# Fitting a minibinder to a bacterial DUF2325 protein

The starting design is a helical minibinder of 91 residues, set against a bacterial DUF2325 domain-containing protein.

Target: MCVAVIGGVRRLGPHYLRAAERMGVELRLFNEPGAEMADKLYRADAMIIFTNMVSHNGRRLAKKAAKLHGIPVFMHHACGLCTLRECLNCLKIVSDASSGGRCS

Starting binder: GNLKKEIKKEAKSLEKVLRKNMKDPELTKKLMKAFVFILKNSANSRTALRYFKKLMKRVKKEVKANEDEVARAVKKLFRKLASISDDDDDQ

Here is the predicted structure of the unmutated complex.
């Protein structure tokens, strides 16, 4: 599962990546929306926008890029490490639920 | 403000119904966290609906009894998706 994160705290980047790796999630971190972000979304399964770290215009651009790539978008007001873990955990639960799965 | 409170209230109601009628109580806890997450954090109705449908599919597979009661409780929570509304006012 690959998740794009927009607007996280820059200094927490390594911590975000490590937490996601422990959960089996590939993260793509972007402090701000831009052309580079848009070009790198077509393999992402979801986007999380940390709205406390992204301007209204930035939020709008990120949502537009996600819409063009057909990926689901989530927004959260807090961007701490615990918040990221909770978001990823819920996305994993949804992914597991969608497989119906029960291979294991 | 009031929407967050209503989501919590409806989620507690749904969790109570699921605990009575689902095969796996640990799965019930996980699904409830996911329902609340989807309602609180989806940026648009398309995201919310997509993920809500996935969760509903899993609930239907795991329900052991009273499927009609479960379906009604899930529908009550589903109404909160309409209040998320498509937030494409940036378009």
């Amino acid at each position: 599962m690959c998740v794009a994160v927009i607007g996280g705290v820059r200094r927490l980047g390594p911590h975000y990546l490590r937490a996601a790796e422990r959960m089996g999630v590939e993260l793509r971190l972007f402090n701000e929306p831009g052309a580079e972000m848009a070009d790198k979304l077509y393999r992402a399964d979801a986007m999380i926008i940390f709205t406390n770290m992204v301007s209204h215009n930035g939020r709008r651009l990120a949502k537009k890029a996600a819409k063009l790539h057909g990926i689901p978008v989530f927004m959260h007001h807090a961007c701490g490490l615990c918040t990221l873990r909770e978001c990823l955990n819920c996305l994993k639960i949804v992914s597991d639920a969608s497989s119906g799965g029960r291979c294991s | 403000g009031n929407l967050k409170k209503e989501i919590k209230k409806e989620a507690k109601s749904l969790e109570k119904v699921l605990r009575k009628n689902m095969k796996d109580p640990e799965l019930t806890k996980k699904l409830m966290k996911a329902f609340v997450f989807i309602l609180k954090n989806s940026a648009n109705s398309r995201t919310a609906l997509r993920y809500f449908k996935k969760l509903m599919k899993r609930v239907k597979k795991e329900v052991k009894a009273n499927e009609d009661e479960v379906a009604r409780a899930v529908k009550k929570l589903f109404r909160k998706l309409a209040s998320i509304s498509d937030d494409d006012d940036d378009q």

The binder's second and third helices lie across a mostly hydrophobic patch, formed by the target's Pro72, Phe74 and a helical stretch including Cys87, Cys90, Leu91, Ile93 and Val94. Around the turn between those helices, binder Asn41 and Ala43 make backbone hydrogen bonds with Met75 and Val73 in a target strand.

All structures and outcomes here reflect a prediction model's reading of the interface, and none was measured in a lab. Each round mutates the best design so far and is compared with it.

## The helices over Phe74

Round 1 makes Lys30→Phe, Tyr51→Glu and Asp87→Lys. Lys30 rests on the target's Ile93, and Tyr51 on its Pro72, Phe74 and Val94, while Asp87 has no regular partner. The variant ranks worse and has no reliable placement. Putting a carboxylate against hydrophobic side chains is a plausible cause.

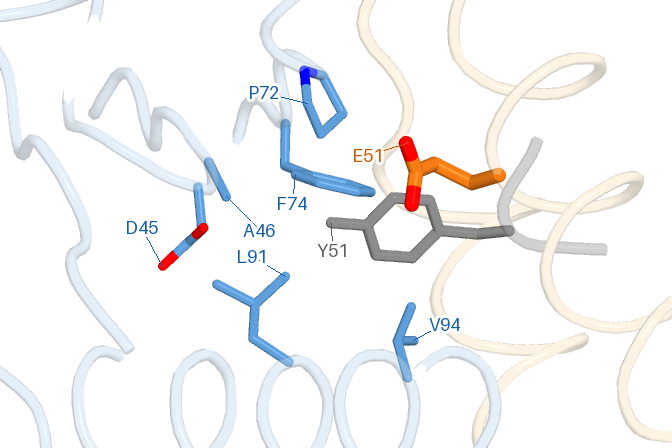
Tyr51→Glu near target Pro72, Phe74 and Val94, with the old side chain gray, the new one orange and target residues blue. In every panel, a dashed line is a polar contact in that particular model; the text counts only contacts that most of the models share.

Round 2 pairs Phe37→Leu with Ala43→Val. Phe37 lies against the target's Phe74, Cys87, Cys90 and Leu91, and Ala43 against its Val73 and Met75. Predicted affinity is far lower, and the binding position becomes uncertain. Branched valine may crowd the backbone pairing, though the lost ring could also matter.

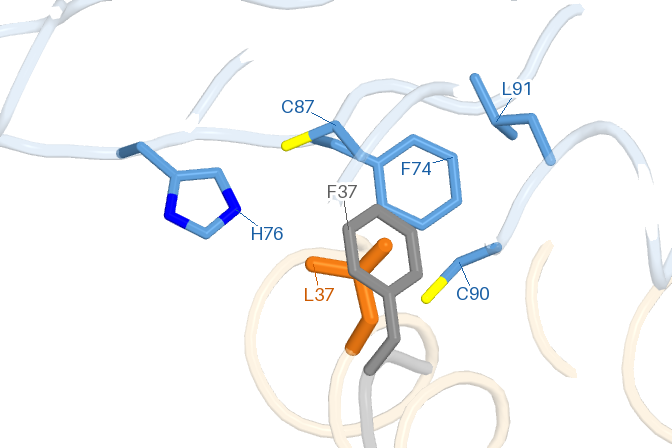
Phe37→Leu with target Phe74, Cys87, Cys90 and Leu91.

Round 3 tries Ile38→Trp and Thr47→Trp. Both original residues touch the target's Phe74, and Thr47 also meets its Pro72 and hydrogen-bonds to its Val73 backbone. The modelled interface deteriorates sharply, leaving no dependable complex. Two large rings probably exceed the space here.

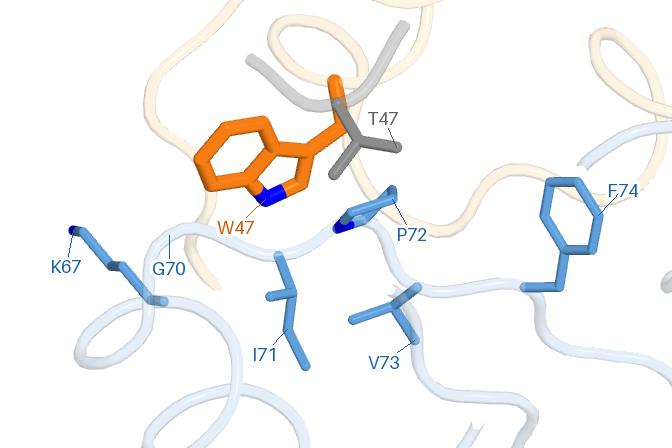
Thr47→Trp with target Pro72, Val73 and Phe74.

## The turn and its neighbours

Round 4 combines Lys30→Thr, Ser42→Thr and Arg50→Met. Lys30 leans on target Ile93, Ser42 grazes target Val73 and Phe74, and Arg50 brushes target Gly70 and Pro72. The design ranks far worse. With no trustworthy structure, the contacts cannot explain why, though the turn may accommodate a branched residue poorly.

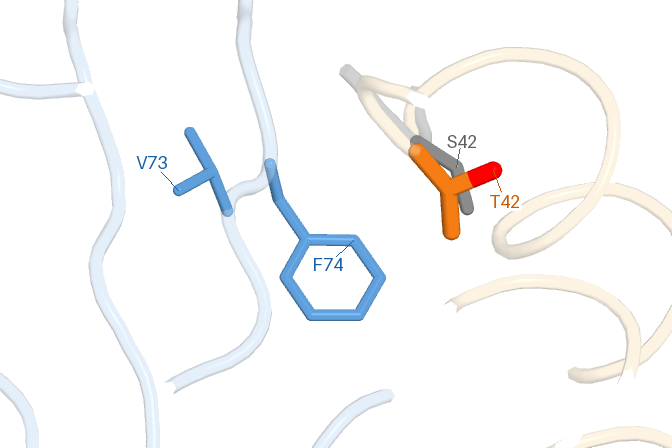
Ser42→Thr beside target Val73 and Phe74.

Round 5 brings Asn41→Phe, Ser42→Tyr and Lys61→Ser. Asn41 contacts the target's Phe74 and pairs with its Met75, Ser42 skims the same strand, and Lys61 just reaches its Gly100. This is computed to be strongly unfavorable, and the binder finds no settled position. Adjacent aromatic rings may overload the turn.

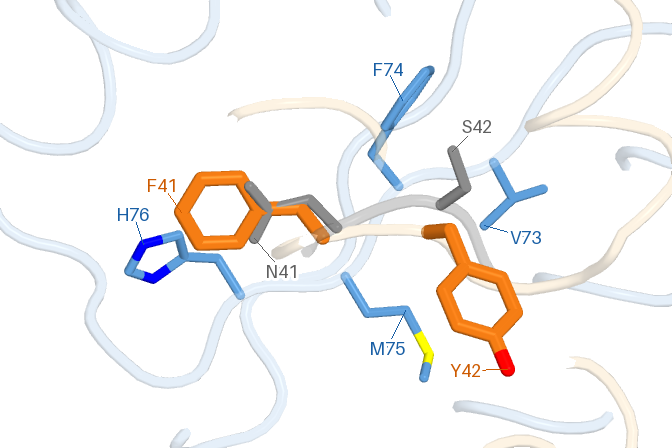
Asn41→Phe and Ser42→Tyr along target Val73 through His76.

Round 6 makes Arg50→Met, at the fringe of target Gly70 and Pro72, and Asp90→Ala, where the aspartate forms a salt bridge with target Lys63. The ranking is essentially unchanged, so neither is kept. Met50 settles on Pro72 and Thr47 gains packing with target Val73, while Ala90 has no lasting contact. Either the salt bridge matters little or the new packing offsets its loss. Round 4's setback now seems more likely to come from position 30 or 42.

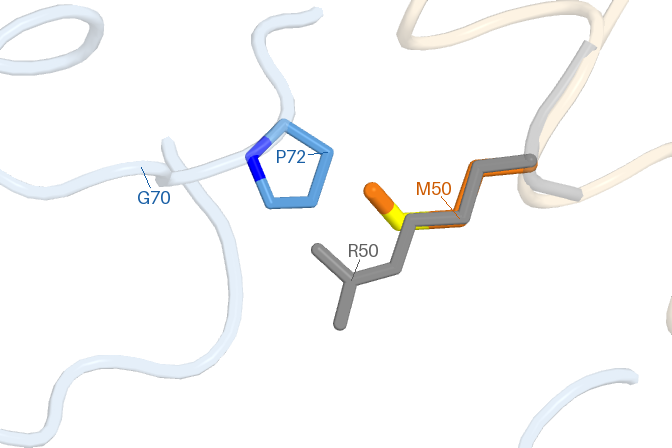
Arg50→Met near target Gly70 and Pro72.

Round 7 changes Ser42→Val, at the strand's edge, and Tyr51→Leu, over the target's Pro72, Phe74 and Val94. Predicted affinity falls steeply, and no convincing arrangement emerges. Leucine is hydrophobic but lacks tyrosine's reach and flat face, and valine again puts a branch in the turn.

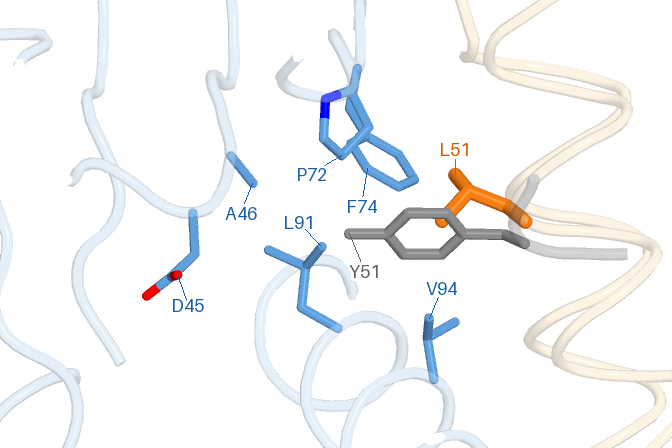
Tyr51→Leu with target Pro72, Phe74, Leu91 and Val94.

In round 8, Ser42→Lys and Ala43→Trp replace the small residues facing target Val73, Phe74 and Met75. The variant ranks far worse and cannot be placed with confidence. Backbone pairing requires a close approach, which these larger side chains may obstruct.

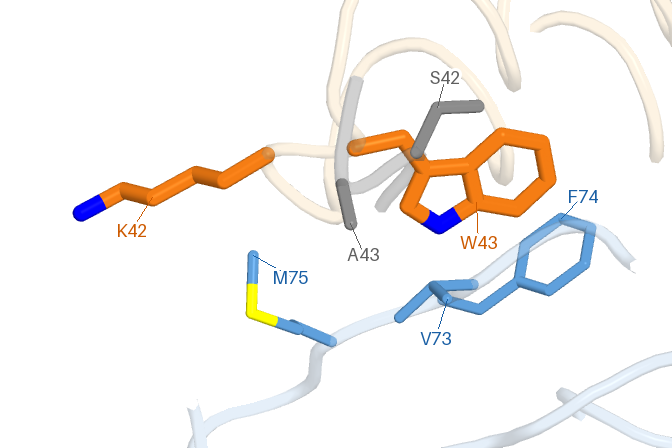
Ala43→Trp and Ser42→Lys against target Val73, Phe74 and Met75.

## Helix 3 and the strand edge

Round 9 introduces Thr47→Met and Lys54→His. Thr47 sits on target Pro72 and Phe74 and bonds to the Val73 backbone, while Lys54 lies along target Val94 and Ser98. The modelled interface deteriorates, and its geometry is uncertain. Like tryptophan, methionine lacks threonine's compact shape and hydroxyl, which may be the common problem.

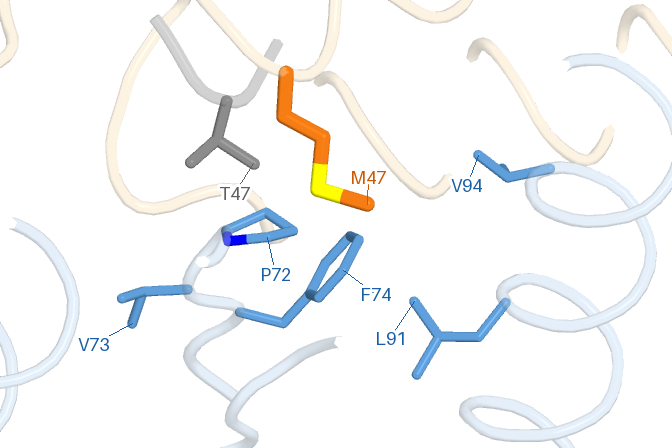
Thr47→Met with target Pro72, Val73 and Phe74.

Round 10 tests Asn41→Trp, by target Phe74 and Met75, and Arg58→Tyr, on target Ala97. The pair ranks worse. Trp41 keeps the backbone bond to Met75 but trades Phe74 for the target's His76 and His77, and Tyr58 stays on Ala97. Tryptophan may be too bulky here, though the contacts give no clear answer.

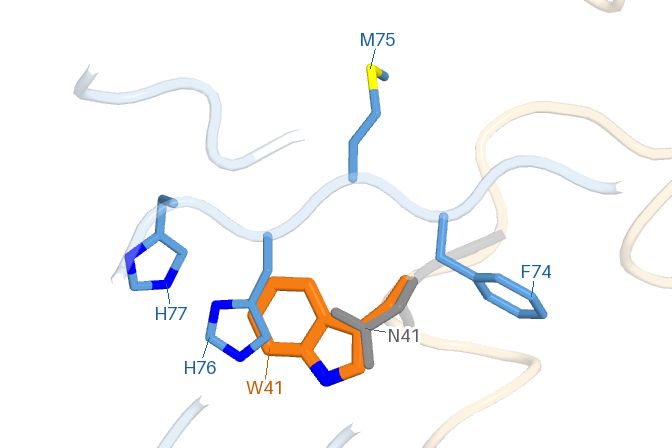
Asn41→Trp with target Phe74 through His77.

Round 11 joins Ser42→Lys with Tyr51→Phe, altering the light touch on the target strand and the ring over its Pro72, Phe74 and Val94. The predicted effect is highly unfavorable, with no reliable binding position. Tyr51 loses only a hydroxyl, so suspicion falls on Lys42, which also appeared in round 8.

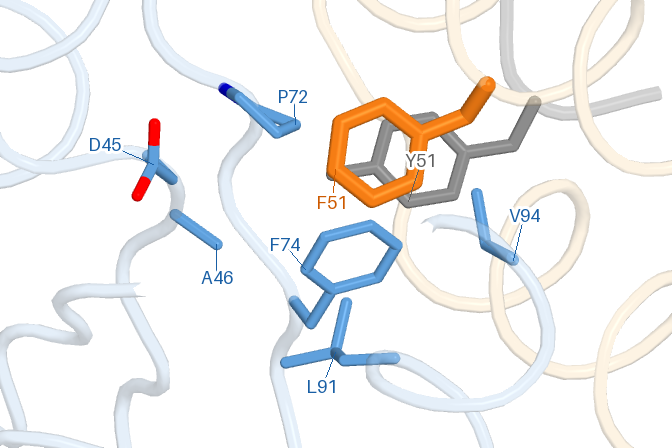
Tyr51→Phe over target Pro72, Phe74 and Val94.

Round 12 makes Leu31→Phe, Ile38→Asp and Asp90→Thr. Leu31 grazes the target's Ile93, Ile38 contacts its Phe74, and Asp90 pairs with its Lys63. Predicted affinity is lower, and the complex is poorly defined. Aspartate would shed water to sit beside an aromatic ring, a likely cost.

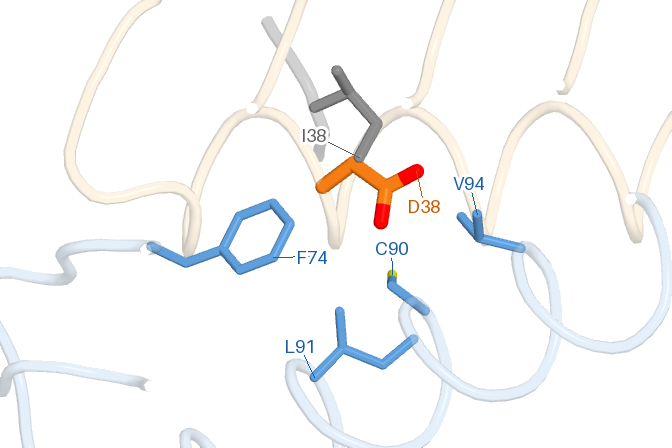
Ile38→Asp, overlaid on the earlier design's pose, near target Phe74, Cys90, Leu91 and Val94.

Round 13 combines Ser42→Ala, beside the target strand, Tyr51→Phe, on the hydrophobic patch, and Ala65→Lys, which starts without a steady contact. It ranks worse. Ala42 touches target Phe74, Phe51 keeps tyrosine's partners and Lys65 stays free, but Thr47 loses its bond to target Val73. The milder decline than in round 11 fits a preference for small residues at 42, without clearing Phe51.

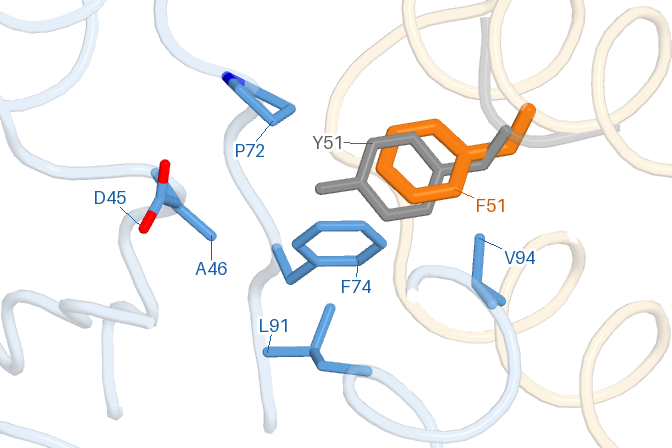
Tyr51→Phe among target Pro72, Phe74, Leu91 and Val94.

Round 14 tries Asn41→His, at target Phe74 and Met75, and Arg46→Trp, where the arginine only brushes target Lys67. The modelled interface improves, making this the best design so far. His41 retains the backbone pairing and Phe74 contact, adds a side-chain hydrogen bond to the Met75 backbone and reaches target His76. Trp46 covers the target's Gly70, Ile71 and Pro72, and Arg50 also rests on Pro72. A compact polar ring plausibly suits the strand, and a broad one the loop, but their contributions cannot be separated.

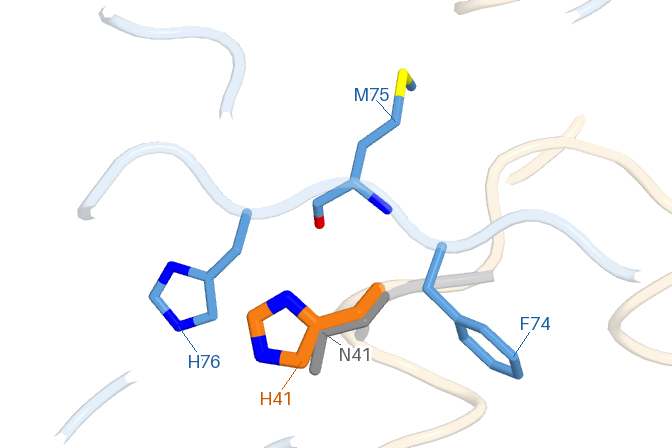
Asn41→His with target Phe74, Met75 and His76.

## Along the target's helix

Round 15 adds Phe37→His, Arg50→Lys and Phe78→Lys. Phe37 touches the target's Phe74, Cys87, Cys90 and Leu91, Arg50 touches its Pro72, and Phe78 has no consistent partner. The result ranks better, and all three carry forward.

His37 now lies against target Glu86, Cys87 and Cys90, Lys50 stays on Pro72, and Lys78 makes no steady contact. Binder Leu31, Ala34 and Ile38 gain packing on Ile93, Cys90 and Phe74 respectively, while His41 leaves Phe74, Leu55 loosens from Val94 and Arg58 leaves Ala97. A polar ring near Glu86 may help helix 2 settle.

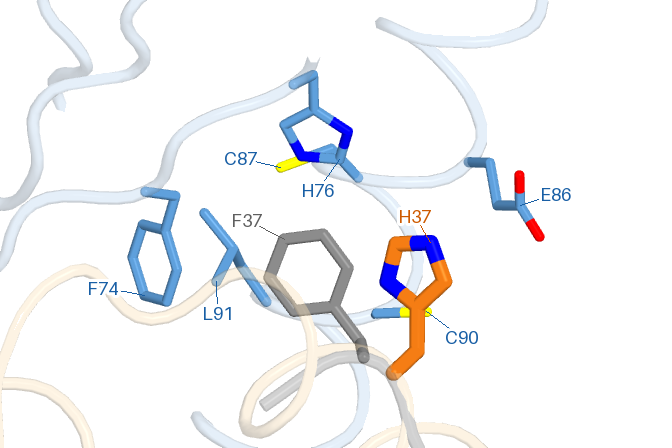
Phe37→His with target Phe74, Glu86, Cys87 and Cys90.

Round 16 makes Leu55→Val and Arg58→Tyr. Leu55 now only grazes the target's Val94, while Arg58 bonds to its Ile93 backbone and forms a salt bridge with its Asp96. Predicted affinity is higher, and both are kept.

Val55 remains marginal, and Tyr58 rests on target Ala97. Binder Leu31 also reaches Ala97, and Lys54 and Lys57 meet target Ser98, although Lys54 leaves Ser95 and Lys61 loses its own salt bridge to Asp96. Packing may outweigh exposed charge pairs here. Tyr58 also appeared in round 10's worse variant, so any benefit may depend on its company.

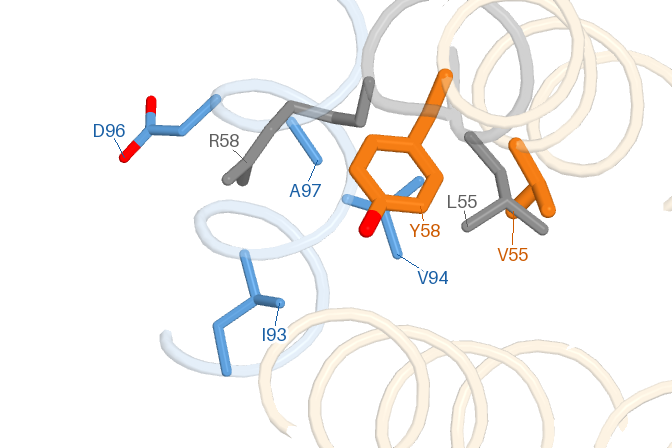
Arg58→Tyr and Leu55→Val near target Ile93, Val94, Asp96 and Ala97.

Round 17 tests Trp46→Ala, Tyr58→Arg and Ala71→Lys. Trp46 covers target Gly70, Ile71 and Pro72, Tyr58 touches target Ala97, and Ala71 has no stable contact. The combination is computed to be unfavorable. Ala46 loses the loop, Arg58 stays on Ala97, and Lys71 finds no partner. Uncovering the loop is the most visible likely cause.

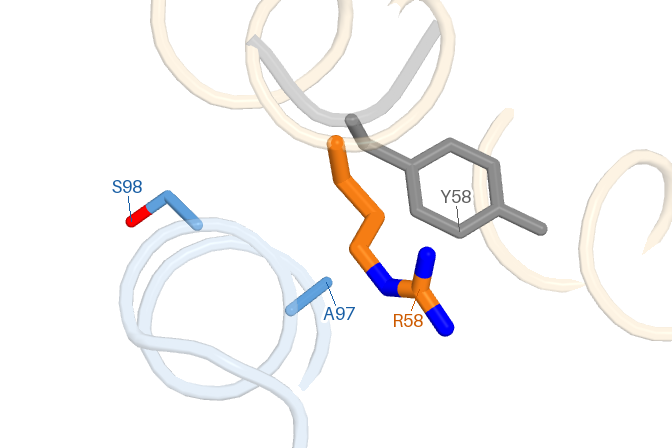
Tyr58→Arg beside target Ala97 and Ser98.

## What this target wants

The overall best comes from round 16. It ranks far better than the start, has a confidently predicted interface, and carries Phe37→His, Asn41→His, Arg46→Trp, Arg50→Lys, Leu55→Val, Arg58→Tyr and Phe78→Lys.

Final binder: GNLKKEIKKEAKSLEKVLRKNMKDPELTKKLMKAFVHILKHSANSWTALKYFKKVMKYVKKEVKANEDEVARAVKKLKRKLASISDDDDDQ

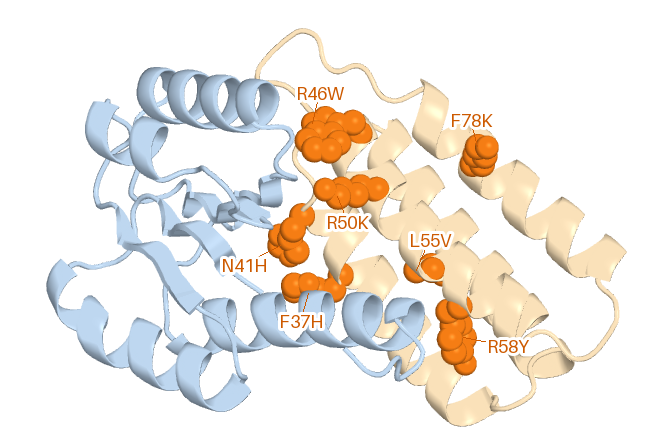
The final complex, with the target pale blue, the binder pale orange and side chains that differ from the start as orange spheres.

The predictions favor binder Ile38 and Tyr51 as hydrophobic cover for the target's Phe74, Leu91 and Val94. Along its strand, they favor backbone pairing through positions 41 and 43, a compact polar ring at 41, and small residues at Ser42, Ala43 and Thr47, with the threonine's hydrogen bond intact.

At the margins, the preferred design has broad Trp46 over the target's Gly70–Pro72 loop, polar His37 by its Glu86 and Cys87, and Tyr58 on its Ala97. Salt bridges to target Lys63 and Asp96 appear dispensable.

Because mutations came in groups, these individual preferences are inferences. The predictions argue against acidic residues on the hydrophobic patch, replacing Tyr51, large hydrophobic rings at 38 or 41, and extra bulk or branching at 42, 43 or 47.